The target was the phage gp6-like head-tail connector protein from Alcaligenaceae: MISVVSYLAQEPLTVGEVKRYSRIDEDAEDGLIEQQIIPAARALAETRTGSIIRRGRFAEKITLGSALSVGAVTLVETVVVDGESVAFEAIEKGRRTVVLGQASAPKEAVVTFLAGVDISHYPGVRDWLLLTCGWMYRNRELMLTGSSAVNEMPRLYVDSLLVPLSLPPAF

The starting binder was a nanobody (VHH): QVQLVESGGGLVQPGGRLRLSCAASGFTSKINGMQWYRQSPGTERELVAAINLRRGITDYGDSVKGRFTISRDNAKTTVYLEMNSLKPEDTATYYCSALALGDEYWGRGTQVTVSS

Backbone model:
């Protein structure tokens, strides 16, 4: 399971950007947009791509020799086995990062790493986030009531905007 | 062991530029990443920039993104921090760190002061 140690960045969008894109003229919902809609859209993009978008430091327990569960890893910082830092090698295989230990048998390790993107280099993903925030805003009553009737955007078109960060399916 | 020496700090006016260097020596072939941190009195150290030395991939704190650039030399034993458009809030002791063989190594720091 992956956990956030700390964020290095704010959310990838601001309230102003969302409001301009979706032509929202009022301020009454700024708190909802900032504190709920933007983080939810970002988390959904991360879930659908398998990659981290909001830049930060993360920790994940893995079996050494395996890939980290997320894409957009920038630097593996430490690997801890049984409470002790150990030597490791991190290698890129496609869009995934594989962490190798030195032991002859696979060991469980806590891996601490940096991940995330500069969203300005991913205009399609930024557009996806803006579209999704607008949709969540227009459907905010359904989201706030927990309704399962929340309509999705057309999946094939929306998913094409996320391709630059999307991990390939695991077999 | 890895030893790190920072240089290039100093006093500069707002809007100015500085270039920090961090030279690594010792067991440098095993360094997988290098980072710049900074600390002002009364605050925690914050990550300013990081570089994956194998891949050249970089990362930055929000407060410096677009103004600061981390880079490396061809030998991957020295990293640089180009600091542009400096602001008084960039005043801090800047520390270099290296990540090698599961350990983190630190330099002694170099002072950057941005004041009119």
């Amino acid at each position: 399971m992956i956990s956030v140690v700390s964020y290095l960045a704010q959310e990838p969008l601001t309230v102003g950007e969302v409001k301009r894109y979706s032509r929202i003229d009022e301020d009454a919902e700024d708190g909802l947009i900032e504190q709920q809609i933007i983080p939810a859209a970002r988390a959904l993009a991360e879930t659908r791509t398998g990659s981290i978008i909001r830049r930060g430091r993360f920790a994940e327990k893995i079996t050494l020799g395996s890939a980290l569960s997320v894409g957009a890893v920038t630097l593996v910082e430490t690997v801890v086995v049984d409470g002790e830092s150990v030597a490791f090698e991190a290698i890129e295989k496609g869009r995934r990062t594989v962490v190798l230990g030195q032991a002859s048998a696979p060991k469980e390790a806590v891996v601490t790493f940096l991940a995330g993107v500069d969203i300005s280099h991913y205009p399609g993903v930024r557009d996806w986030l803006l579209l999704t925030c607008g949709w969540m805003y227009r459907n905010r009553e359904l989201m706030l009531t927990g309704s399962s009737a929340v309509n999705e955007m057309p999946r094939l078109y929306v998913d094409s905007l996320l391709v630059p960060l999307s991990l390939p399916p695991a077999f | 062991q890895v030893q790190l020496v920072e240089s290039g700090g100093g006093l500069v006016q707002p809007g100015g530029r500085l270039r920090l260097s961090c030279a690594a020596s010792g067991f440098t072939s095993k360094i997988n990443g290098m980072q710049w941190y900074r600390q002002s009195p009364g605050t925690e150290r914050e990550l300013v920039a990081a570089i994956n030395l194998r891949r050249g991939i970089t990362d930055y704190g929000d407060s410096v993104k677009g103004r600061f650039t981390i880079s490396r030399d061809n030998a991957k034993t020295t990293v640089y921090l180009e600091m542009n458009s400096l602001k008084p809030e960039d005043t801090a002791t800047y520390y270099c760190s290296a990540l090698a063989l599961g350990d983190e190594y630190w330099g002694r720091g170099t002072q950057v002061t941005v004041s009119s």

The site lay across several target strands and their neighboring loops. It offered hydrophobic side chains in Leu8, Leu75 and Leu114, acids in Glu77, Glu89, Glu92 and Asp118, and positive charges in Arg55 and Arg57. Both chains had an Arg55, so watch which is meant. Numbering is sequential along each chain and follows no antibody scheme. All structures and binding outcomes here were predicted by a model, not measured.

In the starting complex, the binder's Gln35, Asn52 and Leu99 gathered around target Leu75, while framework Leu47 rested against target Leu8 and Leu114. Salt bridges joined binder Asp59 and Asp62 to target Arg55, binder Arg55 to target Glu92, and binder Lys65 to target Asp118. Each step was compared with the working design, meaning the best one so far.

The first step, N32Q + N52D, was predicted to be neutral and was not kept. In CDR1, Asn32 had only grazed the target, whereas the longer Gln lay against target Phe88 and hydrogen-bonded to its backbone. In CDR2, Asp52 stayed on target Leu75 but lost Asn's hydrogen bond to the backbone of target Thr74. Binder Arg55 also left target Glu92 for a hydrogen bond to Thr97, and binder Asp59 picked up target Thr74. Gains and losses may have cancelled.

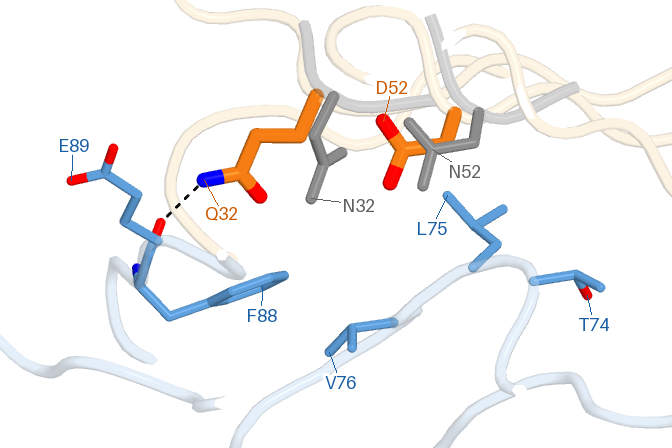
N32Q + N52D near target Thr74, Leu75 and Phe88, with old side chains gray, new ones orange and target residues blue. These views use one predicted model apiece and draw its polar contacts as dashes; some don't hold up in repeat predictions, and the text doesn't count them.

With N32M + L101I, predicted binding was far weaker. The model could not place this variant with confidence, so its contacts were unknown. Met replaced the small amide at binder position 32 with a long nonpolar chain, and Ile added branching near the backbone in CDR3, where Leu101 had leaned on target Ala87. Either swap could have been responsible.

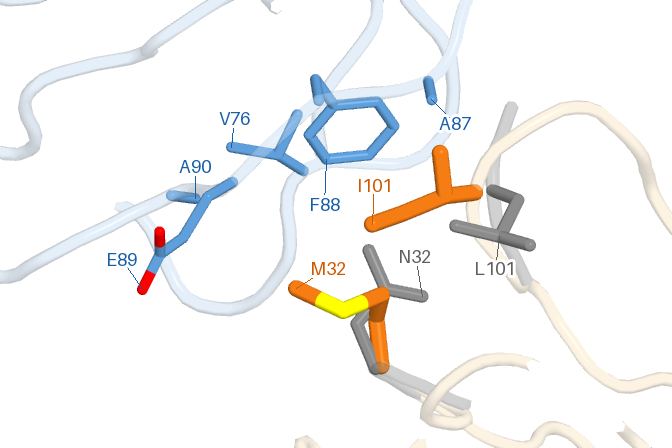
N32M + L101I overlaid on the earlier pose, beside target Val76, Ala87 and Phe88.

R54P + L99W was predicted to be strongly deleterious, and no reliable complex emerged. Binder Arg54 in CDR2 had only brushed target Ala90, but proline restricts the backbone and could have reshaped the loop. In CDR3, Leu99 had fitted against target Leu75 and Glu77, where an indole ring may have been too bulky.

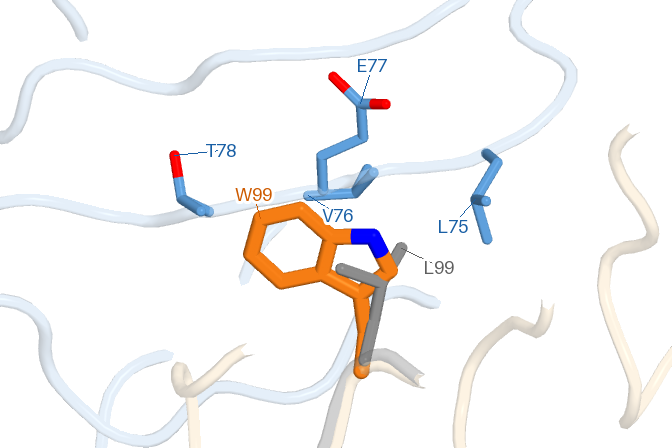
L99W superimposed on the earlier pose, along target Leu75, Val76 and Glu77.

R55Y + D59N made the nanobody much less likely to bind, by the model, and left its placement uncertain. Both CDR2 swaps removed a charge that had a partner: binder Arg55 had paired with target Glu92, and binder Asp59 with target Arg55. Tyr and Asn can form hydrogen bonds but not salt bridges, which plausibly explained the loss.

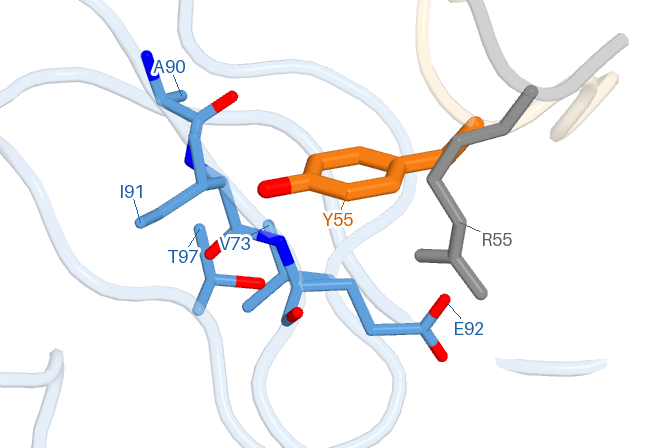
R55Y set on the earlier pose, near target Val73, Glu92 and Thr97.

For N52Q + D59N, predicted binding was much weaker, with no dependable structure to inspect. Gln kept the amide at binder position 52 but pushed it out by one carbon, perhaps too far for the bond to the backbone of target Thr74. Asn59 meanwhile removed a charge facing target Arg55. Even swaps that look conservative can change reach or charge where it matters.

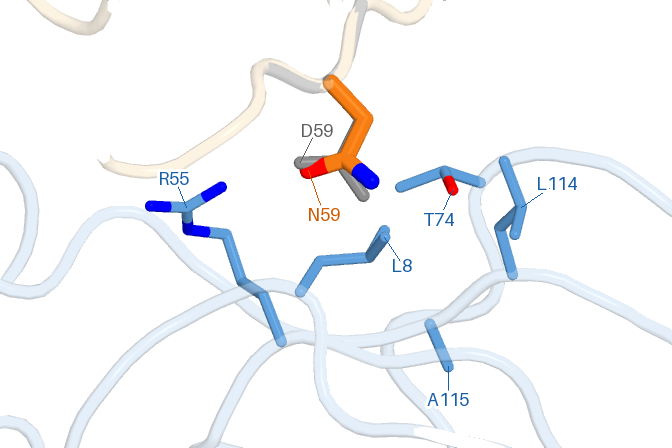
D59N overlaid on the earlier pose, among target Leu8, Arg55, Thr74 and Leu114.

I57N + L99I was predicted to be deleterious. In CDR2, Asn57 preserved Ile's contact with target Thr74 and added a hydrogen bond to the backbone of Val73. Binder Ile99 touched target Leu75 and Glu77 as Leu had, and also reached Phe88. These contacts did not explain the decline, and the starting sequence remained the working design.

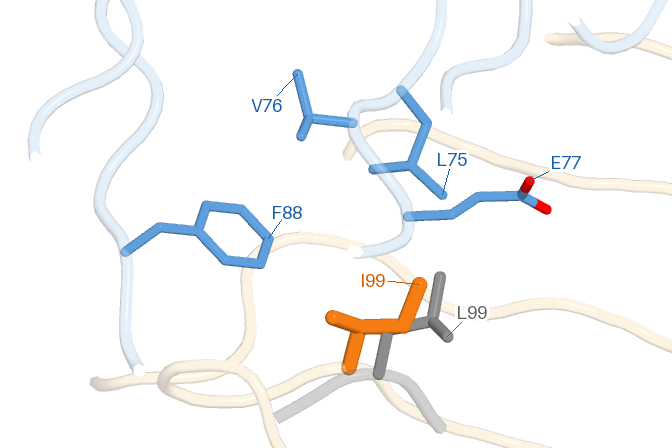
L99I with target Leu75, Val76, Glu77 and Phe88.

N32Q + L53I gave stronger predicted binding, and this variant became the working design. Binder Gln32 again turned a glancing contact into packing against target Phe88 and a hydrogen bond to its backbone. An amide suits an exposed backbone because it can both donate and accept hydrogen bonds. Binder position 53 in CDR2 made no steady target contact as either Leu or Ile. One reasonable reading was that Gln32 paid off when Asn52 was left intact, although Ile53 might have helped indirectly through the shape of the loop.

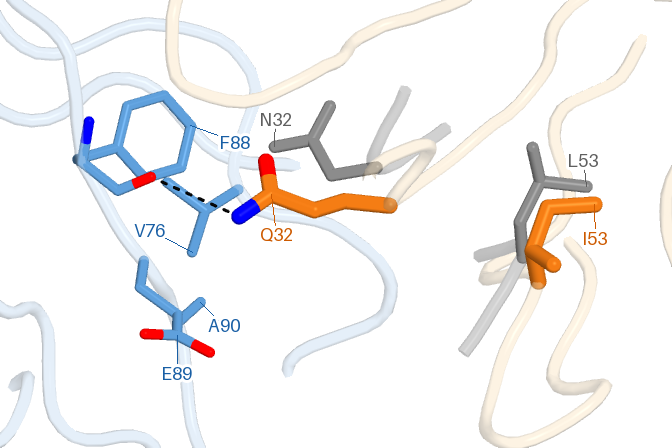
N32Q + L53I with target Val76, Phe88, Glu89 and Ala90.

I57A + E104R was predicted to be beneficial, and both swaps joined the working design. In CDR3, Glu104 had lacked a steady partner, whereas Arg formed a salt bridge with target Glu77, despite coming near the like charge of target Arg57. Trimming binder Ile57 to Ala gave up most of its contact with target Thr74. Elsewhere, binder Arg54 gained a salt bridge to target Glu89. The new charge pairs probably outweighed the lost packing, but neither swap was tested alone.

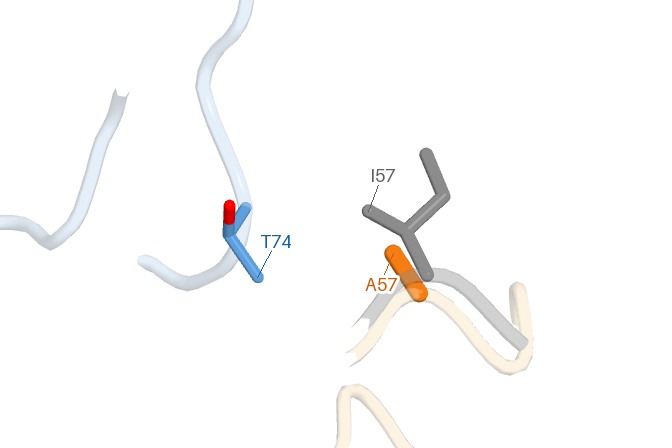
I57A next to target Thr74.

D59E + L101I left predicted binding far weaker than that of the updated working design. Binder Glu59 retained the salt bridge to target Arg55 and now pressed against that residue, Leu8 and Leu114. Binder Ile101 settled on target Ala87, which Leu101 by this stage only skimmed. Nothing in those contacts clearly accounted for the drop, though a longer acid pushed against leucines might have paid a cost for shedding water.

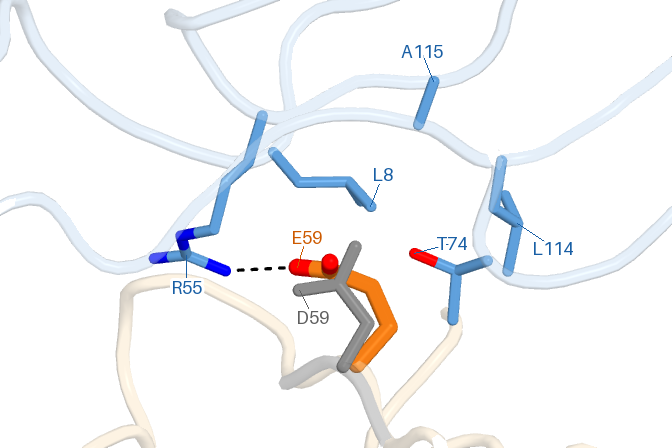
D59E among target Leu8, Arg55, Thr74 and Leu114.

By the model, A50G + D59N was far less likely to bind, and it had no convincing docked position. Ala50 in CDR2 had sat lightly against target Leu75 and Leu114. Gly removed that methyl group and may have loosened the backbone, while Asn59 could not supply the charge that Asp had offered target Arg55.

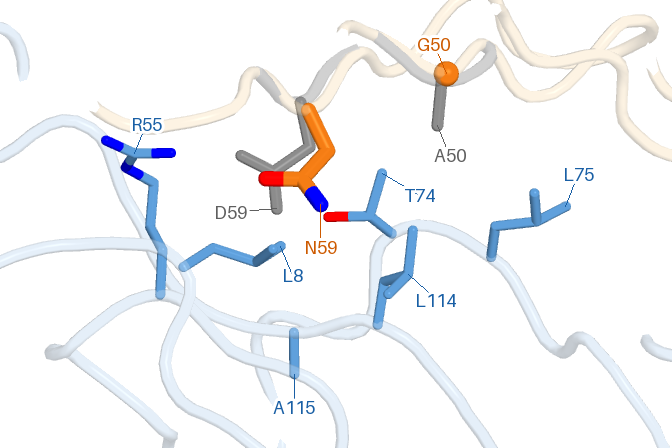
A50G + D59N placed on the earlier pose, near target Arg55, Leu75 and Leu114.

The step Q32L + R54Y was predicted to be highly deleterious. Without a trustworthy complex, the explanation rested on what had been removed. Leu had no side-chain amide to reproduce binder Gln32's bond to the backbone of target Phe88, and Tyr had no charge to replace binder Arg54 opposite target Glu89. This stretch of the target seemed to prefer polar partners.

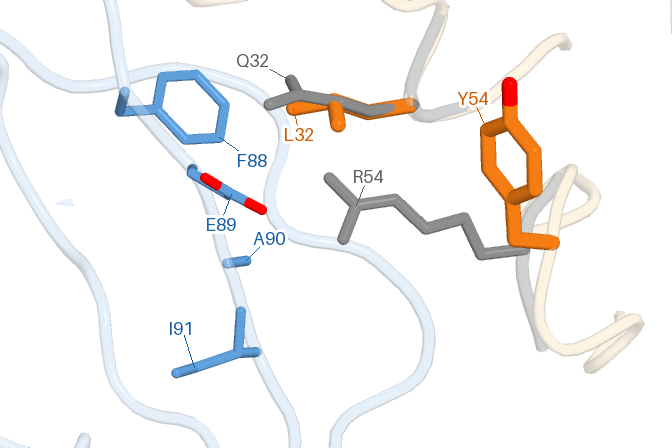
Q32L + R54Y superimposed on the earlier pose, along target Phe88, Glu89 and Ala90.

After Q35F + R55L, predicted binding was much weaker. Phe35 in CDR1 still lay on target Leu75 but lost Gln's hydrogen bond to Glu77. Binder Leu55 still touched target Glu92, but without the salt bridge or the hydrogen bonds that Arg made to the backbone of target Val73 and Thr74 in the working design. Other contacts shifted too: binder Arg54 moved from target Glu89 to Glu92, binder Tyr37 lost its bond to target Arg57, and binder Leu47 came off target Leu114. Hydrophobic contact alone was apparently a poor substitute for the polar interactions.

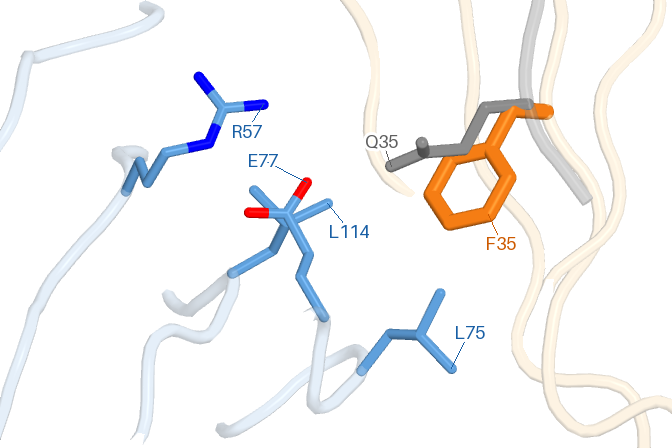
Q35F with target Arg57, Leu75, Glu77 and Leu114.

R55E + L99R was predicted to be severely deleterious, and the model found no clear binding mode. Reversing the charge at binder position 55 would have set an acid against target Glu92. Binder Arg99 might in principle have paired with target Glu77, but it also put a charge where Leu had covered the nonpolar target Leu75.

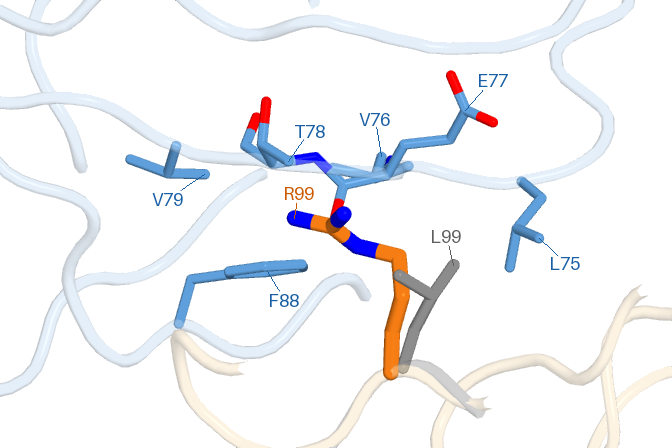
L99R overlaid on the earlier pose, near target Leu75, Glu77 and Phe88.

Swapping in R55V + D59P made binding much less likely, by the model, with the arrangement of the complex unresolved. Val was too short and nonpolar to serve target Glu92 and the nearby backbone as binder Arg55 had. Pro59 removed the acid facing target Arg55 along with a backbone NH, so it may also have disturbed the binder's local fold.

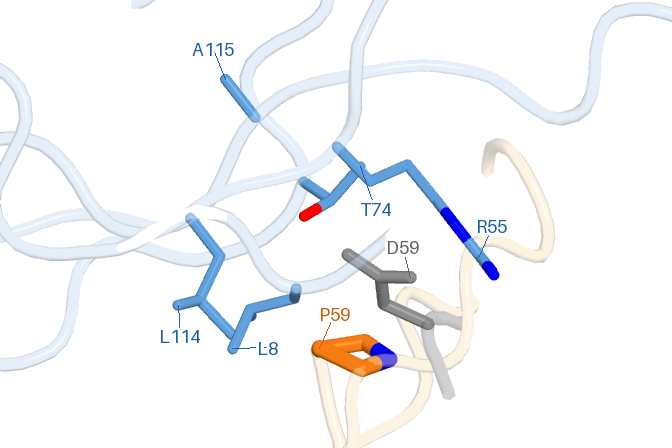
D59P with target Leu8, Arg55, Thr74 and Leu114.

R55H + A57D came out with far weaker predicted binding and no reliable placement. His is shorter than Arg and mostly uncharged at neutral pH, so it was unlikely to preserve the bridge to target Glu92. Asp at binder position 57, where Ala had just grazed target Thr74, added a negative charge that the same acidic neighborhood may have repelled.

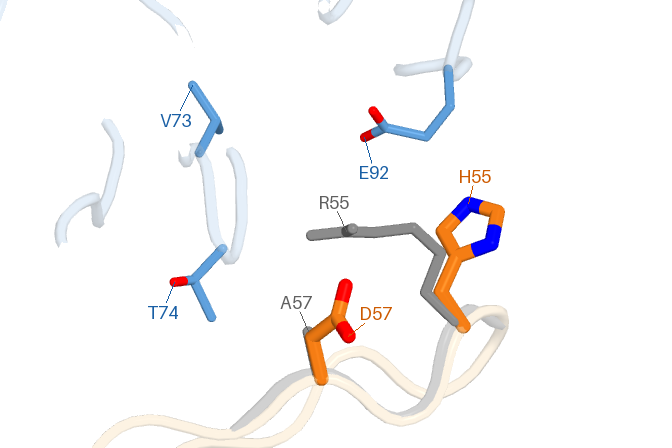
R55H + A57D set on the earlier pose, beside target Val73, Thr74 and Glu92.

D59R + R104Y was predicted to be strongly deleterious, and its contacts could not be assigned with confidence. Arg at binder position 59 would have faced target Arg55, turning an attraction into a likely repulsion. Binder Tyr104 would have relieved the like-charge approach to target Arg57, but at the price of the salt bridge to Glu77.

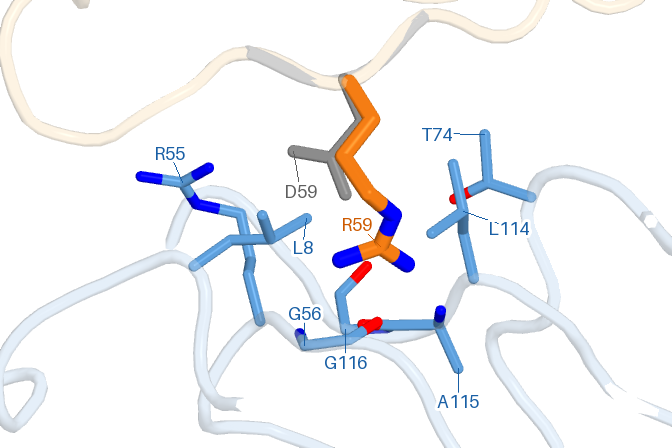
D59R superimposed on the earlier pose, among target Leu8, Arg55, Thr74 and Leu114.

The best design overall carried N32Q + L53I + I57A + E104R. Its predicted binding was far stronger than that of the start, and its interface was modelled with confidence.

Its sequence was: QVQLVESGGGLVQPGGRLRLSCAASGFTSKIQGMQWYRQSPGTERELVAAINIRRGATDYGDSVKGRFTISRDNAKTTVYLEMNSLKPEDTATYYCSALALGDRYWGRGTQVTVSS

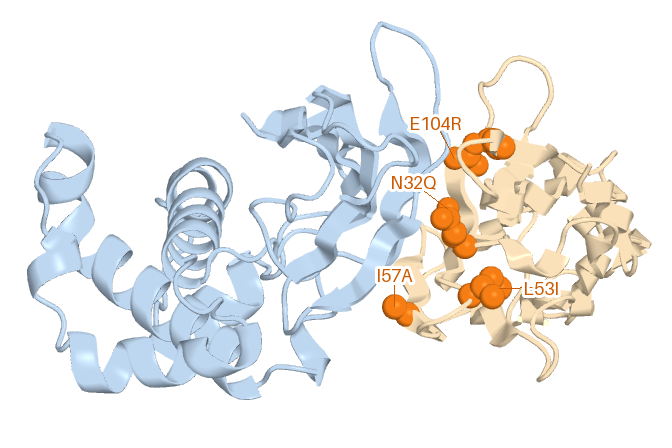
The whole final complex, with the target pale blue, the binder pale orange and the side chains that differ from the start as orange spheres.

Taken together, the predictions favored modest hydrophobic packing supported by well-matched charges. On the binder, that meant arginines at 54, 55 and 104 for target Glu89, Glu92 and Glu77, aspartates at 59 and 62 for target Arg55, and Lys65 for target Asp118. The binder's amides Gln32, Asn52 and Gln35 supplied hydrogen bonds to the target's Phe88 backbone, Thr74 backbone and Glu77, respectively. Binder Leu47 and Leu99 covered the target's leucines, while framework Tyr37 and the backbone of Tyr60 bonded to its arginines. A small Ala was enough at binder position 57.

The predictions disfavored every variant that replaced binder Arg55, Asp59 or Leu99, including swaps as mild as Asp to Glu or Leu to Ile. They also went against variants with hydrophobic residues in place of the CDR1 amides, or with proline or glycine introduced into CDR2. Because the swaps came in pairs, these patterns were firmer than the verdict on any single residue. What the model preferred against this target was side chains with the charge and reach to meet a specific partner, and extra contact alone was not enough.